# Tuning a nanobody against the ORP2B PH domain

The target was the PH domain of oxysterol-binding protein-related protein 2B from Arabidopsis thaliana.

Target sequence: GRSVAGILYKWTNYGKGWRSRWFLLRDGILSYSKIRRPENVNLLSPSDDLRLIGDISTDRLLRMKSCSGRSRRKHHKNIGIVHLKVSSYRESKSDHRKFYIFTATKTLHLRTDSRSDRAAWLQALASTRG

Starting nanobody, numbered sequentially along the chain: QVQLVESGGGSVQPGESLRLSCQASGRTFTFIGVAWYRQAPGKQRELVARIFSSGNTNYGDSAWGRFTISRDNTRNTVYLQMTSLNVEDTAVYYCNGLAIGPTNLGEAYAYWGRGTQVTVSS

Predicted complex (target, then binder):
């Protein structure tokens, strides 16, 4: 497939926890964003060019948002971008579901639901770099 | 409005079979992946099985060799056929659907059903 996508857990410093994000790998770019609970959203038909990896559950992240104190609610989507040409990747030695992406500005701590899902993501990232 | 509705749960004895159904209501079936999860009291929710729009499937460790996920696009329904049930399979089973937003692959939306109870007791 031309694109690879799926859910990964990303460690967040401020929340001190793993947060689910939708990750898309396309044309040498890895992007990620929050997964939403839609009410009135038209949906696309599934794409044959899309390979899916991993667990698609997002339940925990959406529930935690409702416990927030005072704050503005009009949330803009926050999209993270990683250019794979200038990044490196390493698997965790102590947690078979965890891996790291080292970017120019920060390190992403990522986790899958299984060892096989981690292997699939690392393979996809390596193949995109060439 | 898209909703996911589970059915087919119930009480059975060890060794028996059940078939769960997850049906999407409303508009045309548009999920890129549909999965069954389960949660027993006091435990974290775990993946049982998933099926993608391509027809590819993936099974959790607890389901391997005993459960089969399938889909019927004409009825907008995904099935979980469970065989050789044992007491450890007692849980609420949830259907989960993942869909892509209207304009790009970078947006994804998740839908959950309310669950159906499966009880396996001697």
């Amino acid at each position: 497939g031309r694109s690879v996508a799926g859910i990964l857990y990303k460690w967040t410093n401020y929340g001190k926890g793993w947060r689910s994000r939708w990750f898309l790998l396309r044309d040498g770019i890895l992007s990620y964003s929050k997964i939403r609970r839609p009410e009135n959203v038209n949906l696309l038909s599934p794409s044959d060019d899309l390979r899916l990896i991993g667990d698609i559950s997002t339940d925990r992240l959406l529930r935690m948002k409702s416990c927030s104190g005072r704050s503005r609610r009009k949330h803009h989507k926050n999209i993270g971008i990683v250019h794979l040409k200038v990044s490196s990747y390493r698997e965790s030695k102590s947690d078979h579901r965890k891996f790291y992406i080292f970017t120019a500005t920060k390190t992403l701590h990522l986790r899958t639901d299984s060892r096989s899902d981690r292997a699939a993501w690392l393979q996809a990232l390596a193949s995109t770099r060439g | 409005q898209v909703q996911l509705v589970e059915s087919g749960g119930g009480s059975v004895q060890p060794g028996e079979s059940l078939r769960l159904s997850c049906q999407a209501s409303g508009r045309t079936f548009t999920f890129i992946g549909v999965a069954w999860y389960r949660q027993a009291p006091g435990k974290q929710r775990e993946l049982v099985a998933r099926i993608f729009s391509s027809g590819n499937t993936n099974y959790g460790d607890s389901a391997w060799g005993r459960f089969t996920i399938s889909r019927d696009n004409t009825r907008n329904t995904v099935y979980l056929q469970m065989t050789s049930l044992n007491v450890e399979d007692t849980a609420v089973y949830y259907c989960n659907g993942l869909a892509i937003g209207p304009t790009n692959l970078g947006e994804a939306y998740a839908y959950w059903g309310r669950g159906t109870q499966v009880t396996v007791s001697s």

All structures and outcomes here were computed, not measured in experiments.

## CDR3 and CDR1 around the target's Trp22

L98I+A110Q came back with a predicted loss of affinity. In the binder's CDR3, Leu98 had rested against the target's Trp22 and Ile56, while Ala110 had shared a backbone hydrogen bond with the target's Arg36. The mutant could not be placed reliably on the target, and neither substitution could be blamed alone.

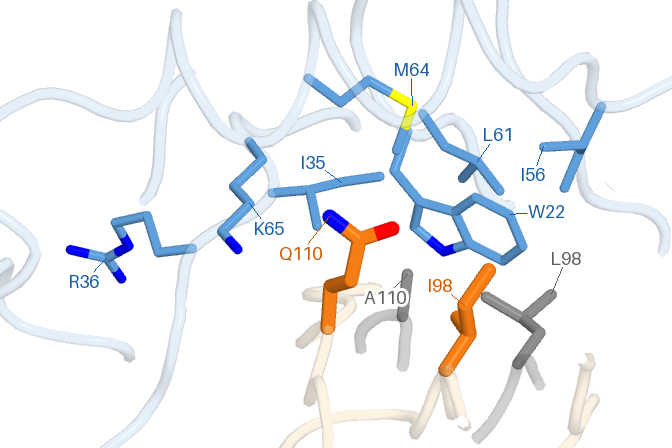
L98I+A110Q near the target's Trp22, Arg36 and Ile56, with old side chains in gray, new ones in orange and target residues in blue. Each close-up shows one of several predicted models, with close polar atoms joined by dashes; the text follows the consensus of the predictions, so the two can differ.

For I32F, the verdict was a predicted loss. Ile32 in CDR1 had nestled among the target's Trp22, Pro46 and Leu52. Phenylalanine gave no dependable binding mode, perhaps because its rigid ring was too bulky for that hydrophobic patch.

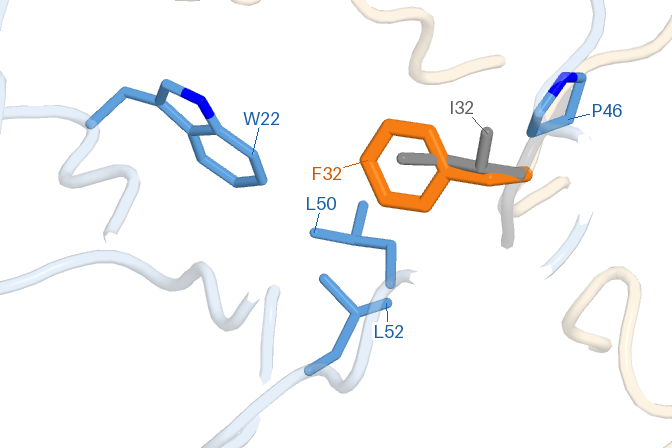
I32F with the target's Trp22, Pro46, Leu50 and Leu52.

The F31Y mutant showed poorer predicted binding. Phe31 in CDR1 had only grazed the target's Pro46, yet adding a hydroxyl left the binder's placement uncertain. The contacts did not explain why.

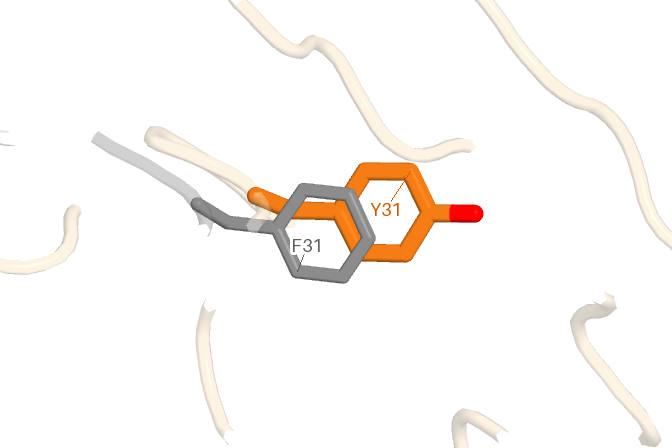
F31Y, with no target residue near enough to be drawn.

G33F registered as roughly neutral for predicted affinity. Gly33 in CDR1 had hardly reached the target's Ile56, whereas the new ring lay against it. However, the binder's Leu98 lost Ile56, and its Ile32 and Ser53 lost the target's Pro46. These losses may have cancelled the gains here and elsewhere, and the substitution was not kept.

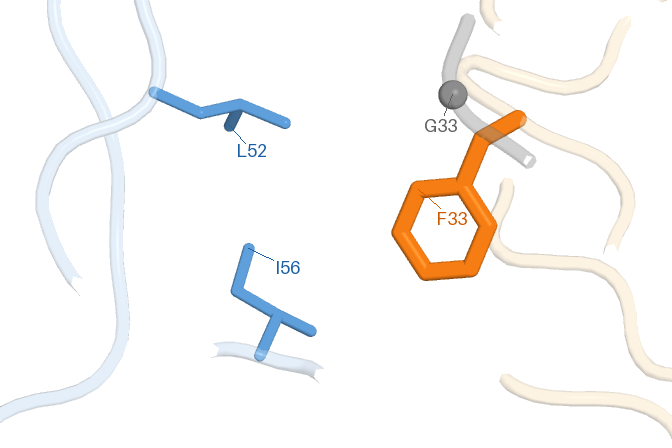
G33F beside the target's Leu52 and Ile56.

## CDR3 against the target's long loop

The computed verdict on Y109K was a loss. The binder's Tyr109 had lain across the target's Arg36, Pro38 and Val41, and no convincing complex emerged with lysine. Giving up a broad ring and bringing a positive charge near an arginine could both have hurt.

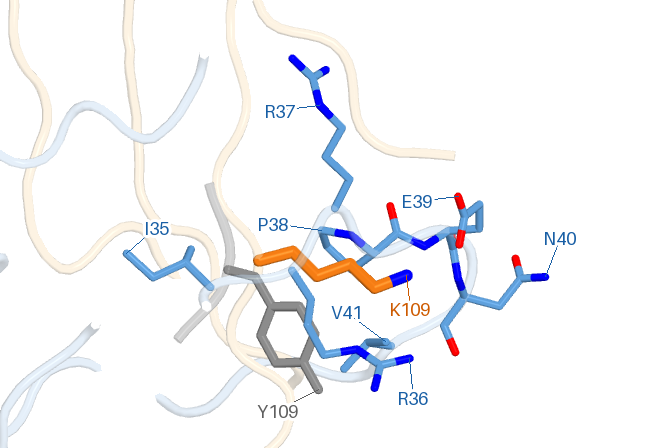
Y109K laid onto the earlier design's pose, near the target's Arg36, Pro38 and Val41.

The L105Y mutant showed better predicted binding. Leu105 in CDR3 had touched the target's Leu24 and hydrogen-bonded through its backbone to Trp22. Tyrosine kept both interactions, extended to the target's Leu44, Asp49 and Leu50, and hydrogen-bonded to Ser47 and Asp49. A ring with a polar tip probably suited this mix of greasy and polar groups. Elsewhere, the binder's Phe29 met the target's Leu43, and the backbone of its Asn104 bonded to the target's Arg26. This mutant replaced the starting design as the baseline.

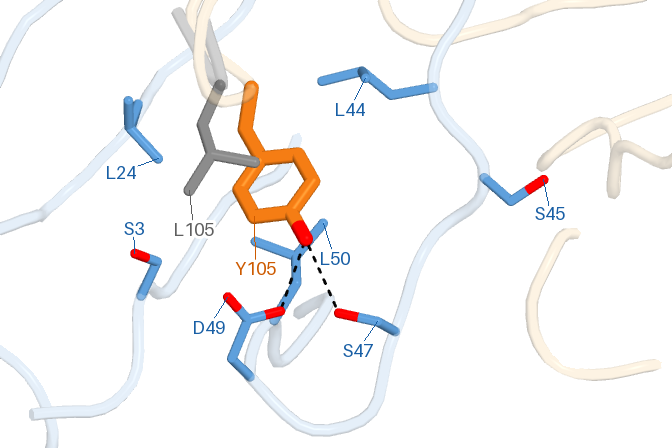
L105Y among the target's Leu24, Leu44, Ser47, Asp49 and Leu50.

## The two ends of CDR3

N96I came back with little change in predicted affinity. The binder's Asn96 had hydrogen-bonded to the target's Thr58, while isoleucine leaned on Thr58 and Leu62 instead. A salt bridge also appeared between the binder's Glu107 and the target's Arg36. The new contacts seemed only to make up for the lost bond, and the baseline kept Asn96.

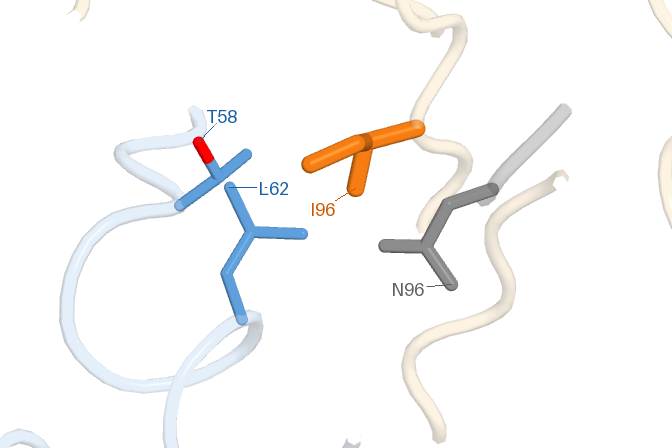
N96I next to the target's Thr58 and Leu62.

For A110K, the modelled verdict was a loss. The binder's Ala110 had paired backbone to backbone with the target's Arg36, but the lysine mutant found no clear position. A long, positive side chain may have been unwelcome beside the target's Lys34, Arg36 and Arg37.

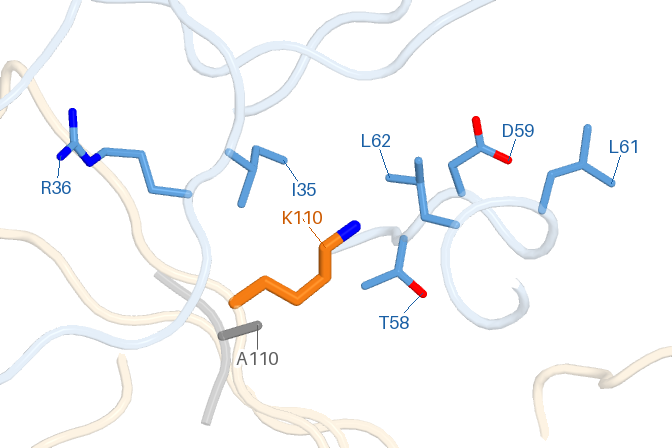
A110K with the target's Ile35, Arg36, Asp59 and Leu61.

The L98N mutant showed far poorer predicted binding. In the baseline, the binder's Leu98 sat against the target's Ile56, and with asparagine the complex could not be modelled reliably. The two side chains are similar in size, so the likely problem was a polar amide in a hydrophobic spot.

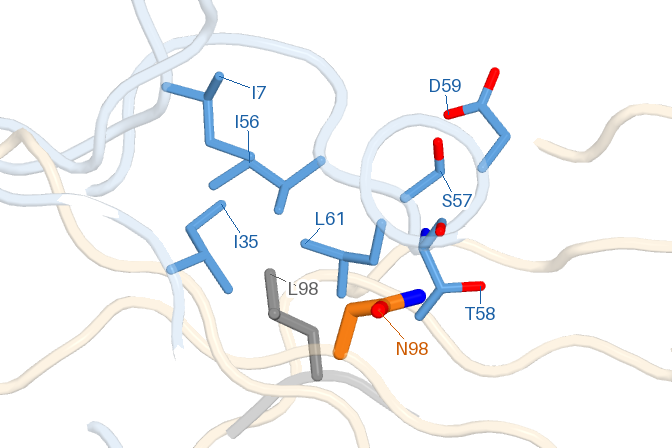
L98N laid onto the earlier design's pose, near the target's Ile7, Ile35 and Ile56.

G97R registered a large drop in predicted affinity. The binder's Gly97 had no lasting contact with the target, and the mutant had no trustworthy placement, so contacts offered no explanation. Arginine may have crowded the base of CDR3 or changed the loop's shape.

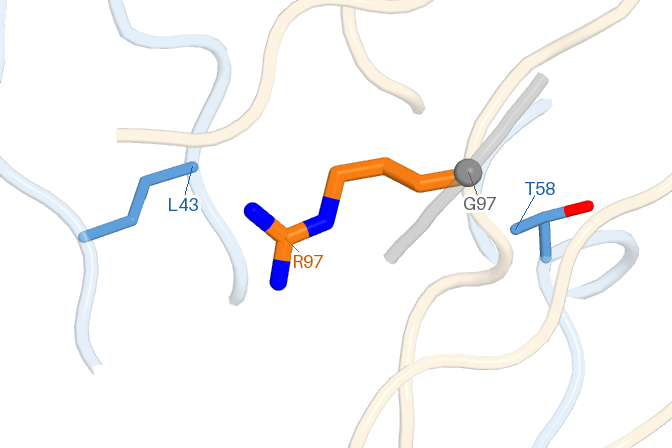
G97R laid onto the earlier design's pose, with the target's Leu43 and Thr58.

The verdict on A110I was a predicted loss. Where alanine had supported the backbone bond to the target's Arg36, isoleucine left the whole arrangement in doubt. Its side chain branches close to the backbone and may have hindered that pairing.

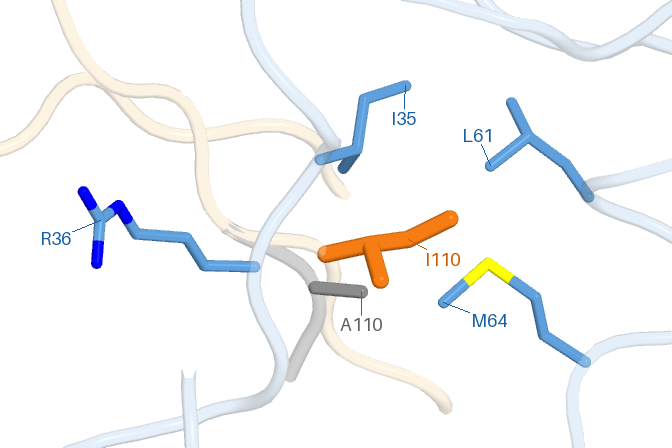
A110I near the target's Ile35, Arg36, Leu61 and Met64.

The A110D mutant showed far better predicted binding. Aspartate kept alanine's backbone bond to the target's Arg36 and added contact with Ile35. The binder also shifted, so that its framework residues Tyr37 and Gln44 hydrogen-bonded to the target's Asp113 and Arg111, respectively, while its Ile32 drew away from the target's Trp22 and Pro46.

A short, negative side chain plausibly suited the basic stretch around the target's Arg36 better than lysine, isoleucine or the earlier glutamine. Asp110 formed no salt bridge, though, so the benefit may also have come from the shift. A110D joined L105Y in the baseline.

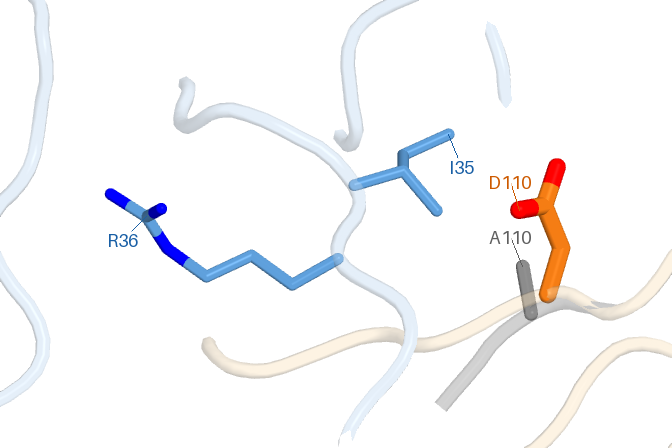
A110D beside the target's Ile35 and Arg36, with the old binder laid onto the new pose.

## The middle of CDR3

G101P came back with a large predicted loss of affinity. The binder's Gly101 had merely brushed the target's Asn42 and Leu44, yet proline left no well-defined complex. The loop may have needed a backbone shape that glycine can adopt and proline cannot.

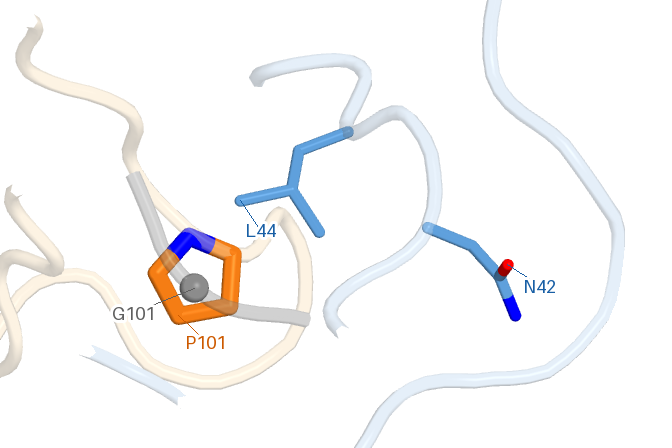
G101P near the target's Asn42 and Leu44.

For E107D, the computed verdict was neutral. Both acidic side chains rested on the target's His76, suggesting that the difference in length mattered little. The binder's Ile100 gained a backbone bond to the target's Leu44, while its Gln44 lost the bond to the target's Arg111. Glu107 stayed in the baseline.

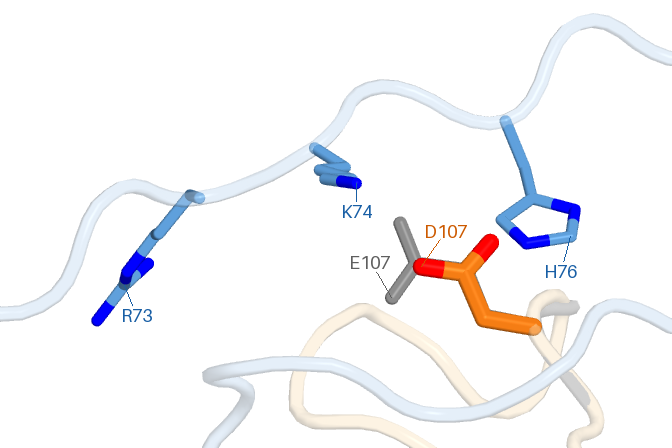
E107D with the target's Arg73, Lys74 and His76.

The G33S+Y105P mutant showed better predicted binding. At position 33 in CDR1, neither glycine nor serine touched the target consistently. In CDR3, proline kept the backbone bond to the target's Trp22 and the contact with Leu50, but gave up tyrosine's contacts with the target's Ser3, Leu24, Pro46 and Ser47.

Elsewhere, the binder's Ile32 returned to the target's Trp22, its Ala108 reached the target's Ile35, and its Ser53 hydrogen-bonded to the target's Arg60, although its Arg50 lost a salt bridge to the target's Asp117. Proline might have stiffened the loop usefully in the shifted pose, but neither substitution was tested alone, so neither could take the credit. Both entered the baseline.

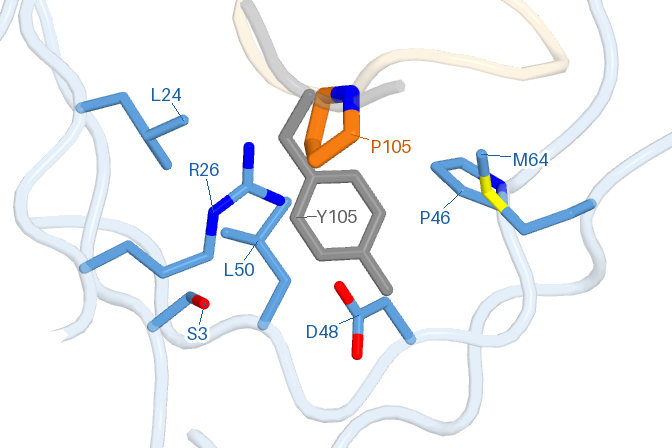
Y105P among the target's Ser3, Leu24, Pro46 and Leu50.

A108Y registered a steep fall in predicted affinity. The binder's Ala108 had been tucked against the target's Trp22 and Ile35, with its backbone bonded to Arg36. The mutant gave no credible fit, probably because a space suited to a methyl group could not hold an aromatic ring.

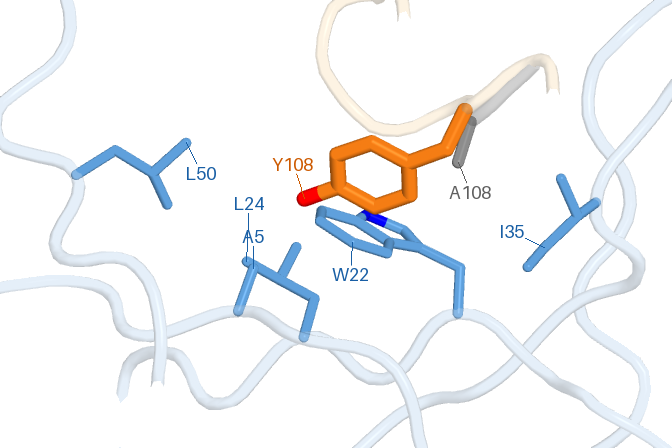
A108Y laid onto the earlier design's pose, near the target's Trp22, Leu24 and Ile35.

## The whole interface

The best design carried G33S+Y105P+A110D. It was predicted to bind far better than the starting nanobody, and its interface was modelled with confidence.

Final sequence: QVQLVESGGGSVQPGESLRLSCQASGRTFTFISVAWYRQAPGKQRELVARIFSSGNTNYGDSAWGRFTISRDNTRNTVYLQMTSLNVEDTAVYYCNGLAIGPTNPGEAYDYWGRGTQVTVSS

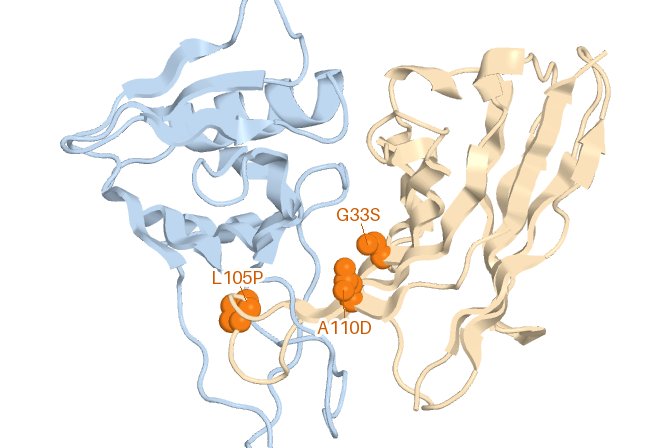
The final complex, with the target in pale blue, the binder in pale orange and side chains that differ from the start as orange spheres.

The predictions favored a binder whose CDR3 gripped the target through backbone hydrogen bonds: position 105 to Trp22, Gly106 to Ser33, and Ala108 and Asp110 to Arg36. Hydrophobic contacts surrounded them, with the binder's Ile32, Leu98 and Ile100 on the target's Trp22, and its Tyr109 across the target's Arg36, Pro38 and Val41. Polar residues in CDR2 and the framework met the target's Asp55, Asp113 and Asp117, though none of these binder residues was varied.

On the binder, the favored side chains were aliphatic at 32 and 98, small at 108, aromatic at 109, and short and acidic at 110, with phenylalanine retained at 31 and glycine at 97 and 101. Position 105 did well with tyrosine, and later better with proline alongside serine at 33, while 33, 96 and 107 tolerated the single substitutions tried. The predictions argued against a positive charge at 109 or 110, isoleucine at 110, a polar side chain at 98, proline at 101, and added bulk at 32, 97 or 108.